Scientist: Which surface does this nanobody cover on its target, a RidA family protein from Halobacteria?

The target sequence is: MSERITVSSGSTFEEQFGYSRAVRKGNVVKVSGTAALRDGEVVAPGDPYEQTKYILEVIEDALHEADASIDDVVQSRVYVTDFSDWEEIGRAHREVFGDVKPANTMVEISGLPKEELLLEIEVEAVVA

The starting binder is: QVQLQESGGGLVQAGDSLRLSCAASGRTDSLRVTGWFRQAPGKEREFVAGISLYLGLTHYADFVKGRFTISRDNVKNTVYLQMNSLKPEDTAVYYCAAGLEPARYYVEDDYDYWGQGTQVTVSS

Backbone model:
């Protein structure tokens, strides 16, 4: 089945820039890069562990709206602003993905839209 | 559309344990997070513990970490707060709250539904 489902965060930027929080086509779900931002405010500034947990809650919500779940995730890509945060980010990642064990990439990037955002995560899921 | 019912409060002595329950009814499939808050006489309401309903991630206020444990039973649509080693300063009305979106657990405005509260009184 090649039906397409889009998931919206309700952000006006989605319309302005032409993107979705998540897209499902057939059995593949892609969740856009997600940062720890709520109502324009950074969640848990300075705390990569707490930011990662919040990000993964938002990602799970998007997967759920696309009739998928964390168990369907095959790839996680983590973009960090300071690689020294990797152990704390990894701790939160393991709490969610410890049994799923998706393919993973973690790379350091020059920045995110707000200084206090420490990372962004995108995922791909494949639903059976 | 969602109603929350707390239970398990009461009068106990210092060092005792209690388990609070928060039973959700109605459109419970829309809930994403449950939190416990408390309000002592003359004080502002404060966050105690929270749990995400899909991922099971937990959060605790610093003052209760190690003594309280939050857990969930998704079959019963019930969230529990196990309170051990209770102290007189734990005396408060405990409120259950639930949200439709991922929450900054300590932020009351991130929760959409609130219970009526259950009294916990710890005597010395």
């Amino acid at each position: 089945m090649s039906e397409r489902i889009t998931v919206s965060s309700g952000s006006t930027f989605e319309e302005q820039f032409g993107y979705s929080r998540a897209v499902r086509k057939g059995n593949v779900v892609k969740v856009s890069g997600t940062a720890a931002l709520r109502d324009g405010e950074v969640v848990a500034p300075g705390d990569p562990y707490e930011q990662t947990k919040y990000i993964l809650e938002v990602i799970e919500d998007a997967l759920h709206e696309a009739d998928a779940s964390i168990d369907d995730v095959v790839q996680s890509r983590v973009y960090v602003t300071d690689f020294s945060d990797w152990e704390e980010i990894g701790r939160a990642h393991r709490e969610v993905f410890g049994d799923v064990k998706p393919a993973n990439t973690m790379v350091e990037i020059s920045g995110l839209p707000k200084e206090e955002l420490l990372l962004e995560i995108e995922v791909e899921a494949v639903v059976a | 559309q969602v109603q929350l019912q707390e239970s398990g409060g009461g009068l106990v002595q210092a060092g005792d344990s209690l388990r609070l329950s928060c039973a959700a009814s109605g459109r419970t499939d829309s809930l994403r997070v449950t939190g416990w808050f408390r309000q002592a006489p003359g004080k502002e309401r404060e966050f105690v513990a929270g749990i995400s309903l899909y991922l099971g991630l937990t959060h605790y206020a610093d003052f209760v970490k190690g003594r309280f444990t939050i857990s969930r039973d998704n079959v019963k649509n019930t969230v529990y707060l196990q309170m051990n080693s209770l102290k007189p300063e734990d005396t408060a009305v405990y409120y259950c709250a639930a949200g439709l979106e991922p929450a900054r657990y300590y932020v009351e405005d991130d929760y959409d539904y609130w219970g009526q509260g259950t009294q916990v009184t710890v005597s010395s």

Colleague: A largely acidic helix face running from E50 to H64, a hydrophobic patch formed by L56, I70 and V96, and a loop carrying R38 and D39. The binder's CDR2 lies against the helix and patch, while CDR3 reaches the loop. Numbering is sequential along each chain, with no antibody scheme. All structures and effects on binding here are computed, not measured.

Scientist: Take L57->N + A103->I. Binder L57, in CDR2, rests against target K53, E57 and V96, while A103, in CDR3, grazes target Y54. If built, would this variant beat the starting design?

Colleague: Probably not; it is predicted to fall far short. No reliable bound arrangement emerges. Polar asparagine may be a poor partner for target V96, but either swap could be responsible.

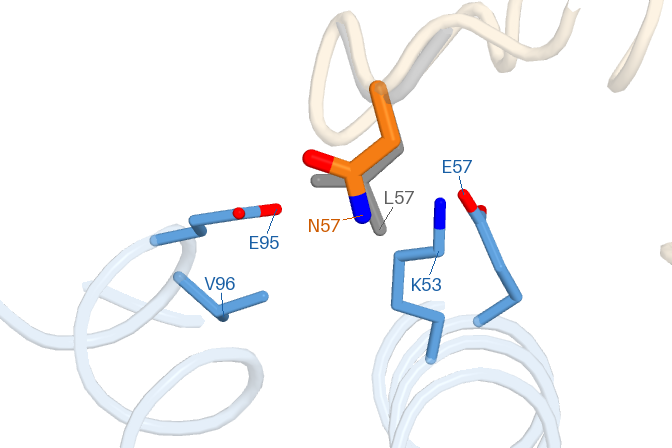
L57->N beside target K53, E57, E95 and V96, with the old side chain gray, the new one orange and target residues blue. The close-ups each come from a single predicted structure, whose polar contacts are dashed; the text follows the consensus of the predictions, so the two can differ.

Scientist: Is A103->P, at that same lightly touching position, an improvement?

Colleague: No, it is predicted to be on par, so alanine stays. Proline only brushes target R38 and Y54, and binder P102 loses contact with target D61. Position 103 seems peripheral enough to accept the rigid ring.

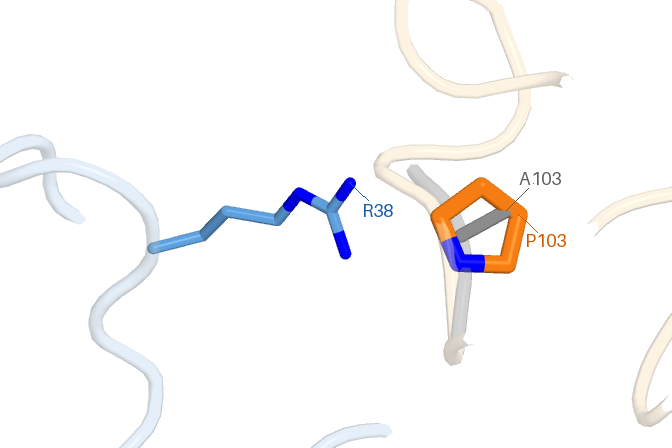
A103->P near target R38.

Scientist: Binder V33, in CDR1, has no consistent contact with the target. How does V33->A compare with the starting design?

Colleague: It probably matches it, and is not kept. Alanine makes no lasting contact either, so trimming this side chain presumably leaves the interface alone.

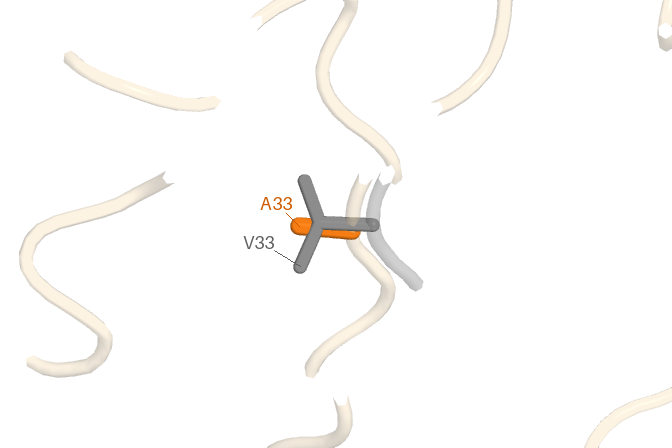
V33->A in the binder, with no target residue close enough to draw.

Scientist: Binder Y54, in CDR2, lies against target E60 and H64, hydrogen bonding to the latter. Binder P102, in CDR3, sits on target E57, V58 and D61, with a backbone hydrogen bond to R38. Gain, loss or no change from Y54->W + P102->R?

Colleague: A large predicted loss. The complex is too uncertain to read contacts from. Both replacements are bigger and may crowd the helix, though their effects cannot be separated.

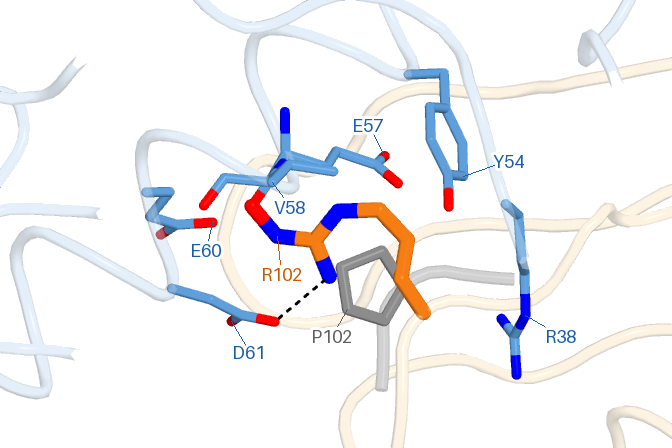
P102->R among target R38, Y54, E57, V58 and D61.

Scientist: Binder D110, in CDR3, forms a salt bridge with target R38 but sits near the similarly charged D39. Is binding lower or higher after D110->W?

Colleague: Lower, by prediction. Tryptophan finds no stable partner and the binder shifts. Binder A103 now meets target E57 and V58, and binder Y106 meets target R38, but the bonds from binder H59 to target E50 and binder E101 to target R38 disappear. The aspartate probably helps hold the binder in position.

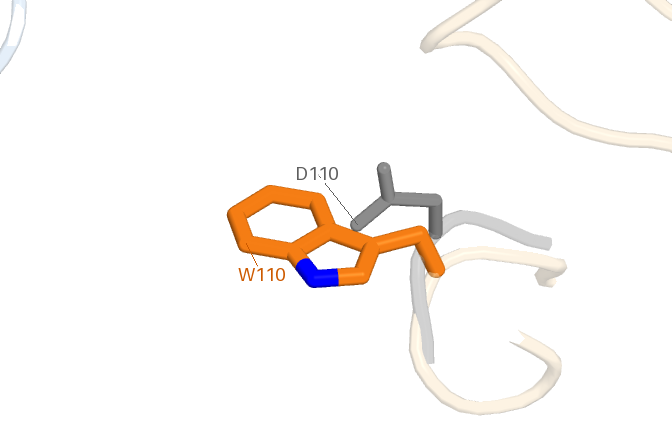
D110->W in the binder, with no target residue close enough to draw.

Scientist: Suppose P102->M were built, replacing the proline that covers target E57, V58 and D61. Would it beat the starting design?

Colleague: Probably not; it is expected to fall short. Methionine keeps the backbone bond to target R38 and touches Y54 and E57, but leaves V58 and D61. Proline's compact ring may shape the loop better than a flexible chain.

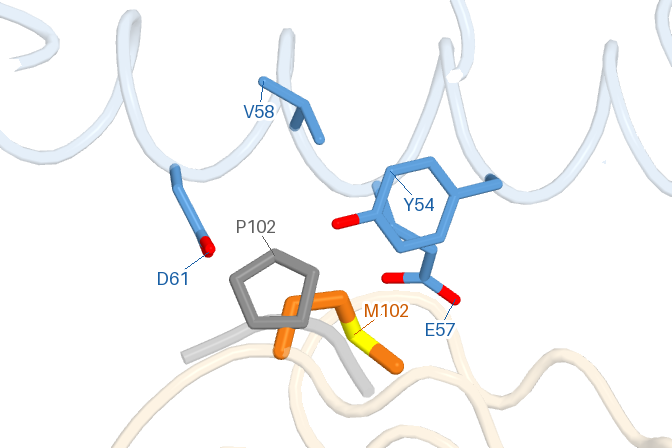
P102->M beside target Y54, E57, V58 and D61.

Scientist: Binder Y105, in CDR3, just skims target E57. Is Y105->W an improvement?

Colleague: Yes, a predicted improvement, and it becomes the best design so far. Tryptophan makes only glancing contact with target E50, so the contacts do not really explain the gain.

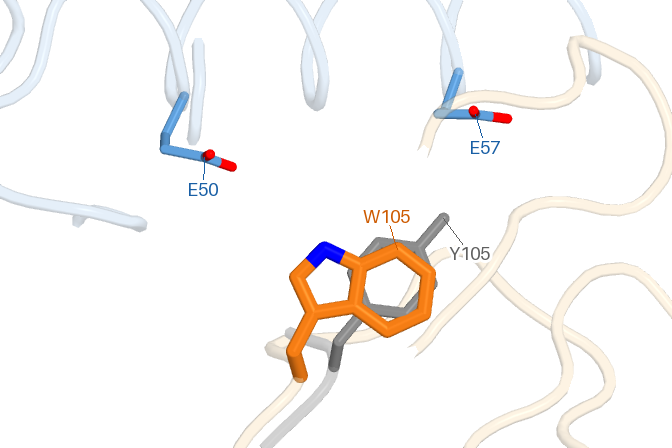
Y105->W near target E50 and E57.

Scientist: In CDR2, binder S52 touches and hydrogen bonds to target E57, while binder Y54 still meets target E60 and H64. Evaluate S52->Y + Y54->R against the best design so far.

Colleague: It probably outperforms it, and both swaps carry forward. Binder Y52 lies against target Y54 and E57. Binder R54 retains contact with target E60 and H64 and adds a salt bridge to D61. Binder residues 53 through 55 all gain backbone hydrogen bonds with target E57, although binder L57 loses target E57 and binder P102 loses target V58. A positive charge on this acidic helix and a better seated loop plausibly help, but the credit belongs to the pair.

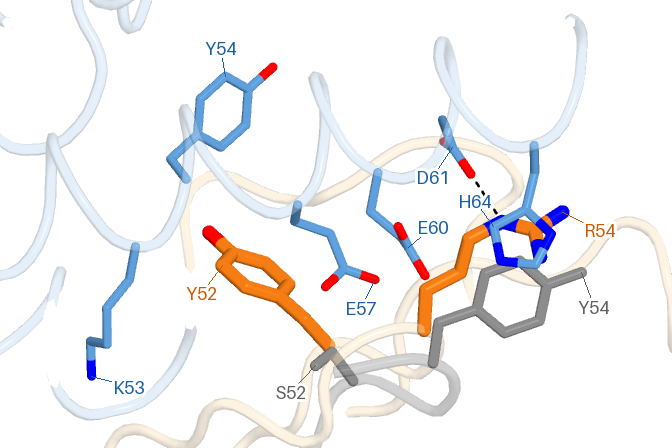
S52->Y + Y54->R along target Y54, E57, E60, D61 and H64.

Scientist: Y52->F removes the hydroxyl from the binder ring lying against target Y54 and E57. Gain, loss or no change?

Colleague: A predicted loss. Phenylalanine keeps target E57 but loses target Y54. Binder L53 and R54 give up their backbone bonds to target E57, despite additions such as a salt bridge from binder R54 to target E60. The hydroxyl appears to help seat the loop, though it shows no hydrogen bond of its own to the target.

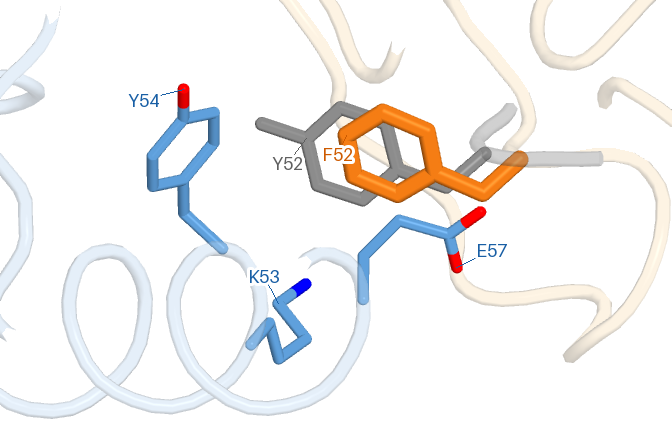
Y52->F beside target K53, Y54 and E57.

Scientist: Binder L53 and L55 both make backbone bonds with target E57, and L55 nestles among target L56, E57, E60 and V96. Is binding lower or higher after L53->N + L55->Y?

Colleague: Much lower, as modelled, with no dependable placement of the binder. Tyrosine may be too bulky for the leucine's niche, and asparagine could also disturb the loop.

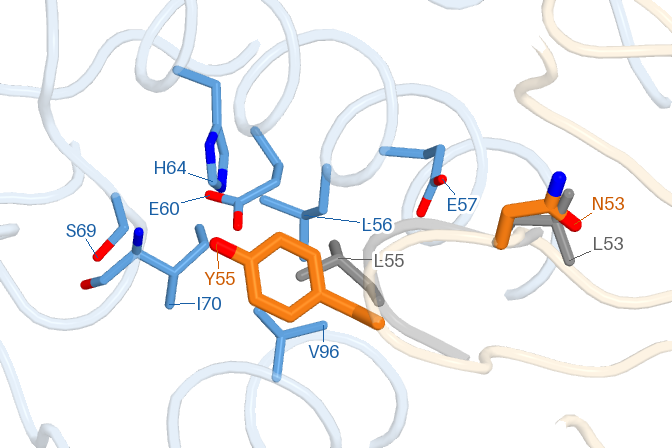
L53->N + L55->Y near target L56, E57, E60, I70 and V96.

Scientist: L55->I + E101->K changes that same leucine and a CDR3 glutamate that pairs with target R38 while lying near the acidic D39. If built, would it beat the best design so far?

Colleague: Probably not; the prediction puts it behind. Isoleucine keeps the leucine's partners and adds target K53. Binder K101 touches target R38 and takes over the salt bridge to target D39 from binder R104, while binder L53 loses its backbone bond to target E57. Isoleucine's branching near the backbone might distort CDR2, but this variant does not isolate it.

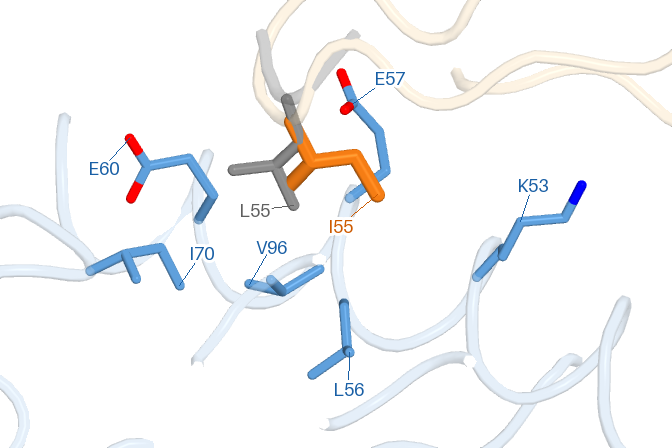
L55->I among target K53, L56, E57, E60 and V96.

Scientist: Binder R32, in CDR1, forms a salt bridge with target D61, and binder L55 reaches the hydrophobic patch. Is R32->S + L55->S an improvement?

Colleague: No, it is predicted to be a big step backward. There is no trustworthy complex to inspect. Small, neutral serines would presumably sacrifice both the charge pair and the hydrophobic contact.

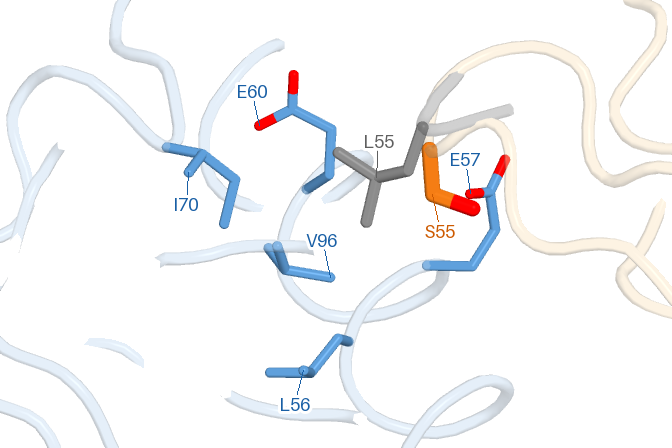
L55->S facing target L56, E57, E60, I70 and V96.

Scientist: Binder T58, in CDR2, has a backbone hydrogen bond with target K53, and binder E101 still pairs with target R38 near D39. How does T58->Y + E101->K compare with the best design so far?

Colleague: It probably outperforms it, and both swaps are kept. Binder Y58 preserves the backbone bond. Binder K101 again replaces R104 as the partner of target D39, and leans on target R38 despite their like charges. Binder R54 shifts its packing from target D61 to E57. Relieving repulsion at target D39 may help, but the lysine also appeared in a losing variant, and the contacts do not reveal what tyrosine adds.

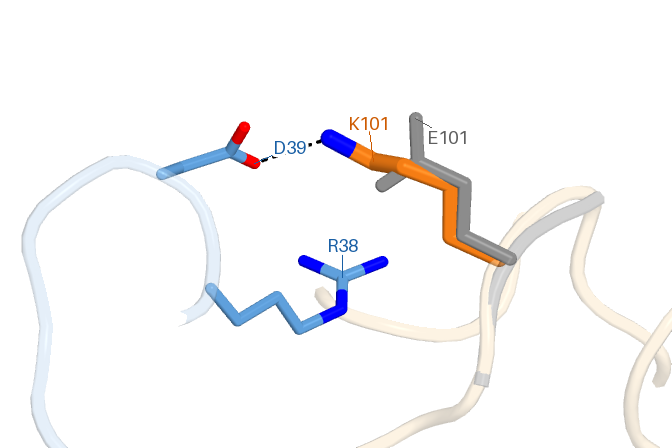
E101->K beside target R38 and D39.

Scientist: Binder L55 now contacts target L56, E57, E60, I70 and V96. Gain, loss or no change from L55->Q?

Colleague: A large computed loss, leaving no convincing bound structure. This swap stands alone, so position 55 itself matters. Glutamine is roughly leucine's size, but burying its amide against hydrophobic side chains probably costs hydrogen bonds to water without replacing them.

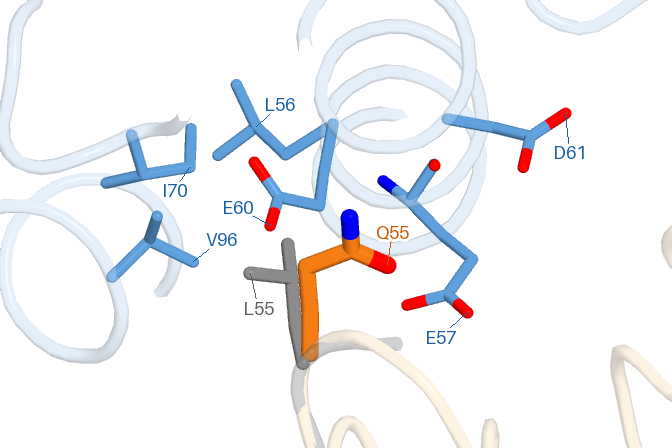
L55->Q among target L56, E57, E60, I70 and V96.

Scientist: L55->H + L57->R replaces that leucine and the nearby one resting on target K53 and V96. Is binding lower or higher?

Colleague: Far lower in the prediction, and the binder's position is unresolved. Both swaps bring polar groups toward target V96, and arginine may also be repelled by target K53. An acidic surface need not welcome positive charge everywhere.

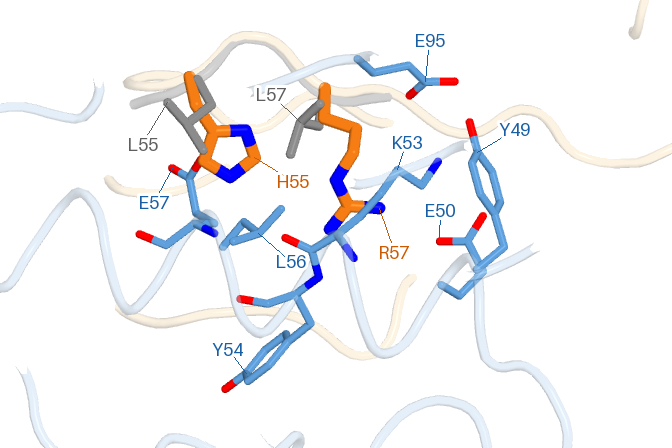
L55->H + L57->R near target E50, K53, L56, E57 and E95.

Scientist: Binder Y52 lies against target Y54 and E57, and in the current design binder W105 hydrogen bonds to target E50. Would Y52->S + W105->R, if built, beat the best design so far?

Colleague: Probably not; it is expected to fall far short, with no credible docking. Losing two aromatic side chains may remove support from both loops. Serine was compatible with the starting interface, however, so it cannot simply take the blame.

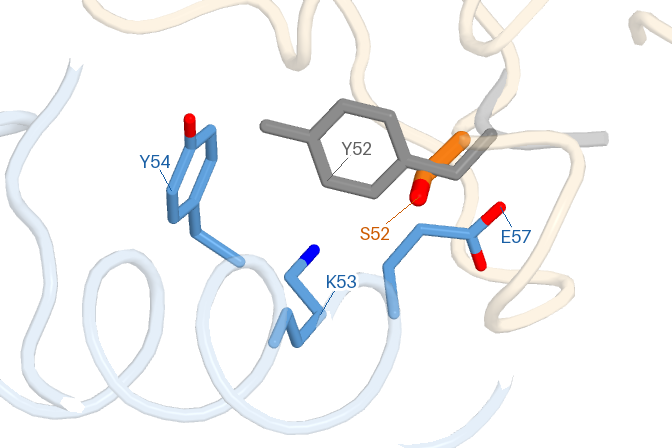
Y52->S beside target K53, Y54 and E57.

Scientist: Y52->R + A103->I changes the same tyrosine and the binder alanine that brushes target R38 and Y54. Is that an improvement?

Colleague: No, a large step backward is predicted. Arginine retains target Y54 and E57 and even forms a salt bridge with E57, while isoleucine remains at the fringe. But binder L53 and R54 lose their backbone bonds to target E57, as they did with phenylalanine at 52. That suggests the loop's fit matters more than an extra charge pair, although isoleucine may contribute to the loss.

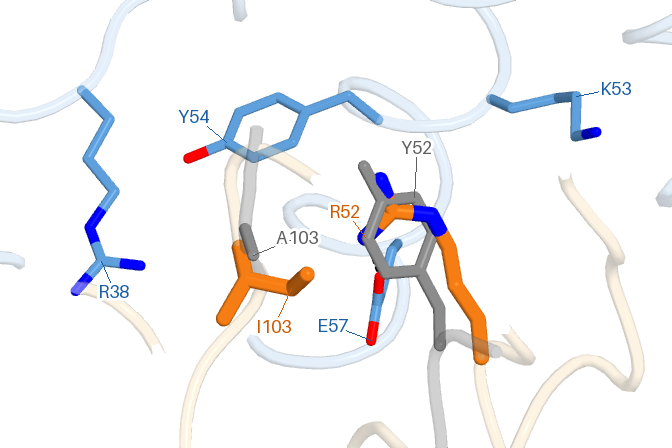
Y52->R + A103->I near target R38, K53, Y54 and E57.

Scientist: Evaluate L53->F + L55->Y. Both binder leucines have backbone bonds to target E57, and L55 covers the hydrophobic patch.

Colleague: It probably underperforms the best design so far by a wide margin. No clear binding geometry emerges. Both variants with tyrosine at 55 fare badly, which fits crowding there, but both also alter position 53.

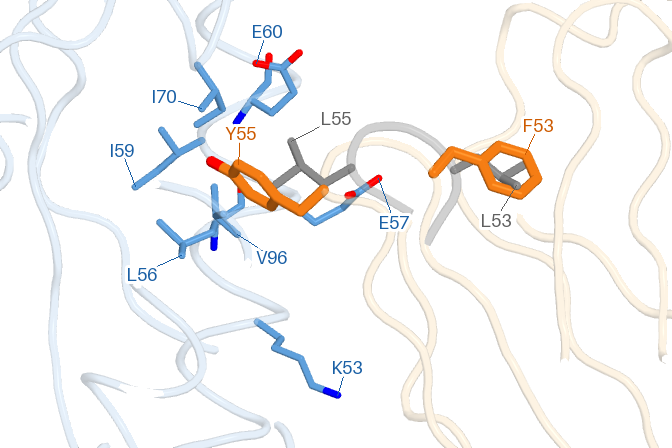
L53->F + L55->Y near target L56, E57, I59, E60, I70 and V96.

Scientist: Which design comes out best overall?

Colleague: The one carrying S52->Y + Y54->R + T58->Y + E101->K + Y105->W. It is predicted to bind far better than the start, with a confidently modelled interface.

Its sequence is: QVQLQESGGGLVQAGDSLRLSCAASGRTDSLRVTGWFRQAPGKEREFVAGIYLRLGLYHYADFVKGRFTISRDNVKNTVYLQMNSLKPEDTAVYYCAAGLKPARWYVEDDYDYWGQGTQVTVSS

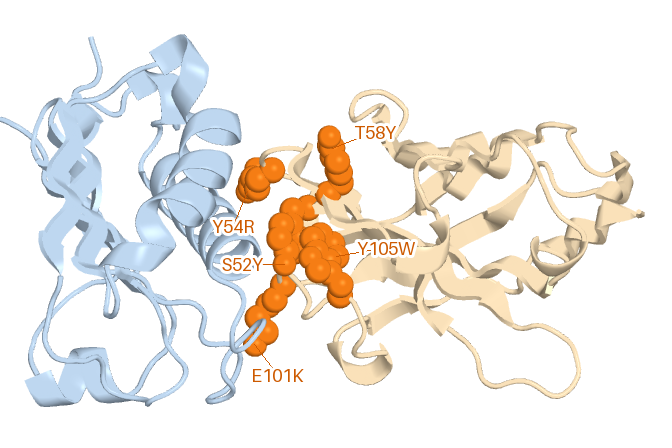
The whole final complex, with the target pale blue, the binder pale orange and side chains that differ from the start as orange spheres.

Scientist: So what does this target want from a binder?

Colleague: The predictions favor a CDR2 seated closely on the helix, with backbone bonds from binder residues 53 through 55 to target E57, and from 58 to target K53. They favor leucine at binder 55 against target L56, I70 and V96, probably supported by leucine at 57, and tyrosine at binder 52 against target Y54 and E57. Binder arginines at 32 and 54 complement target D61.

In CDR3, they favor proline at 102, aspartate at 110 for target R38, and tryptophan at 105 near target E50. Lysine at 101, facing target D39, and tyrosine at 58 are supported only as a pair.

They argue against replacing binder L55, particularly with something polar, since every variant that changes it does worse. They also discourage removing the hydroxyl at 52, trading the aspartate at 110 for bulk, or gaining a salt bridge at the expense of the backbone bonds to target E57.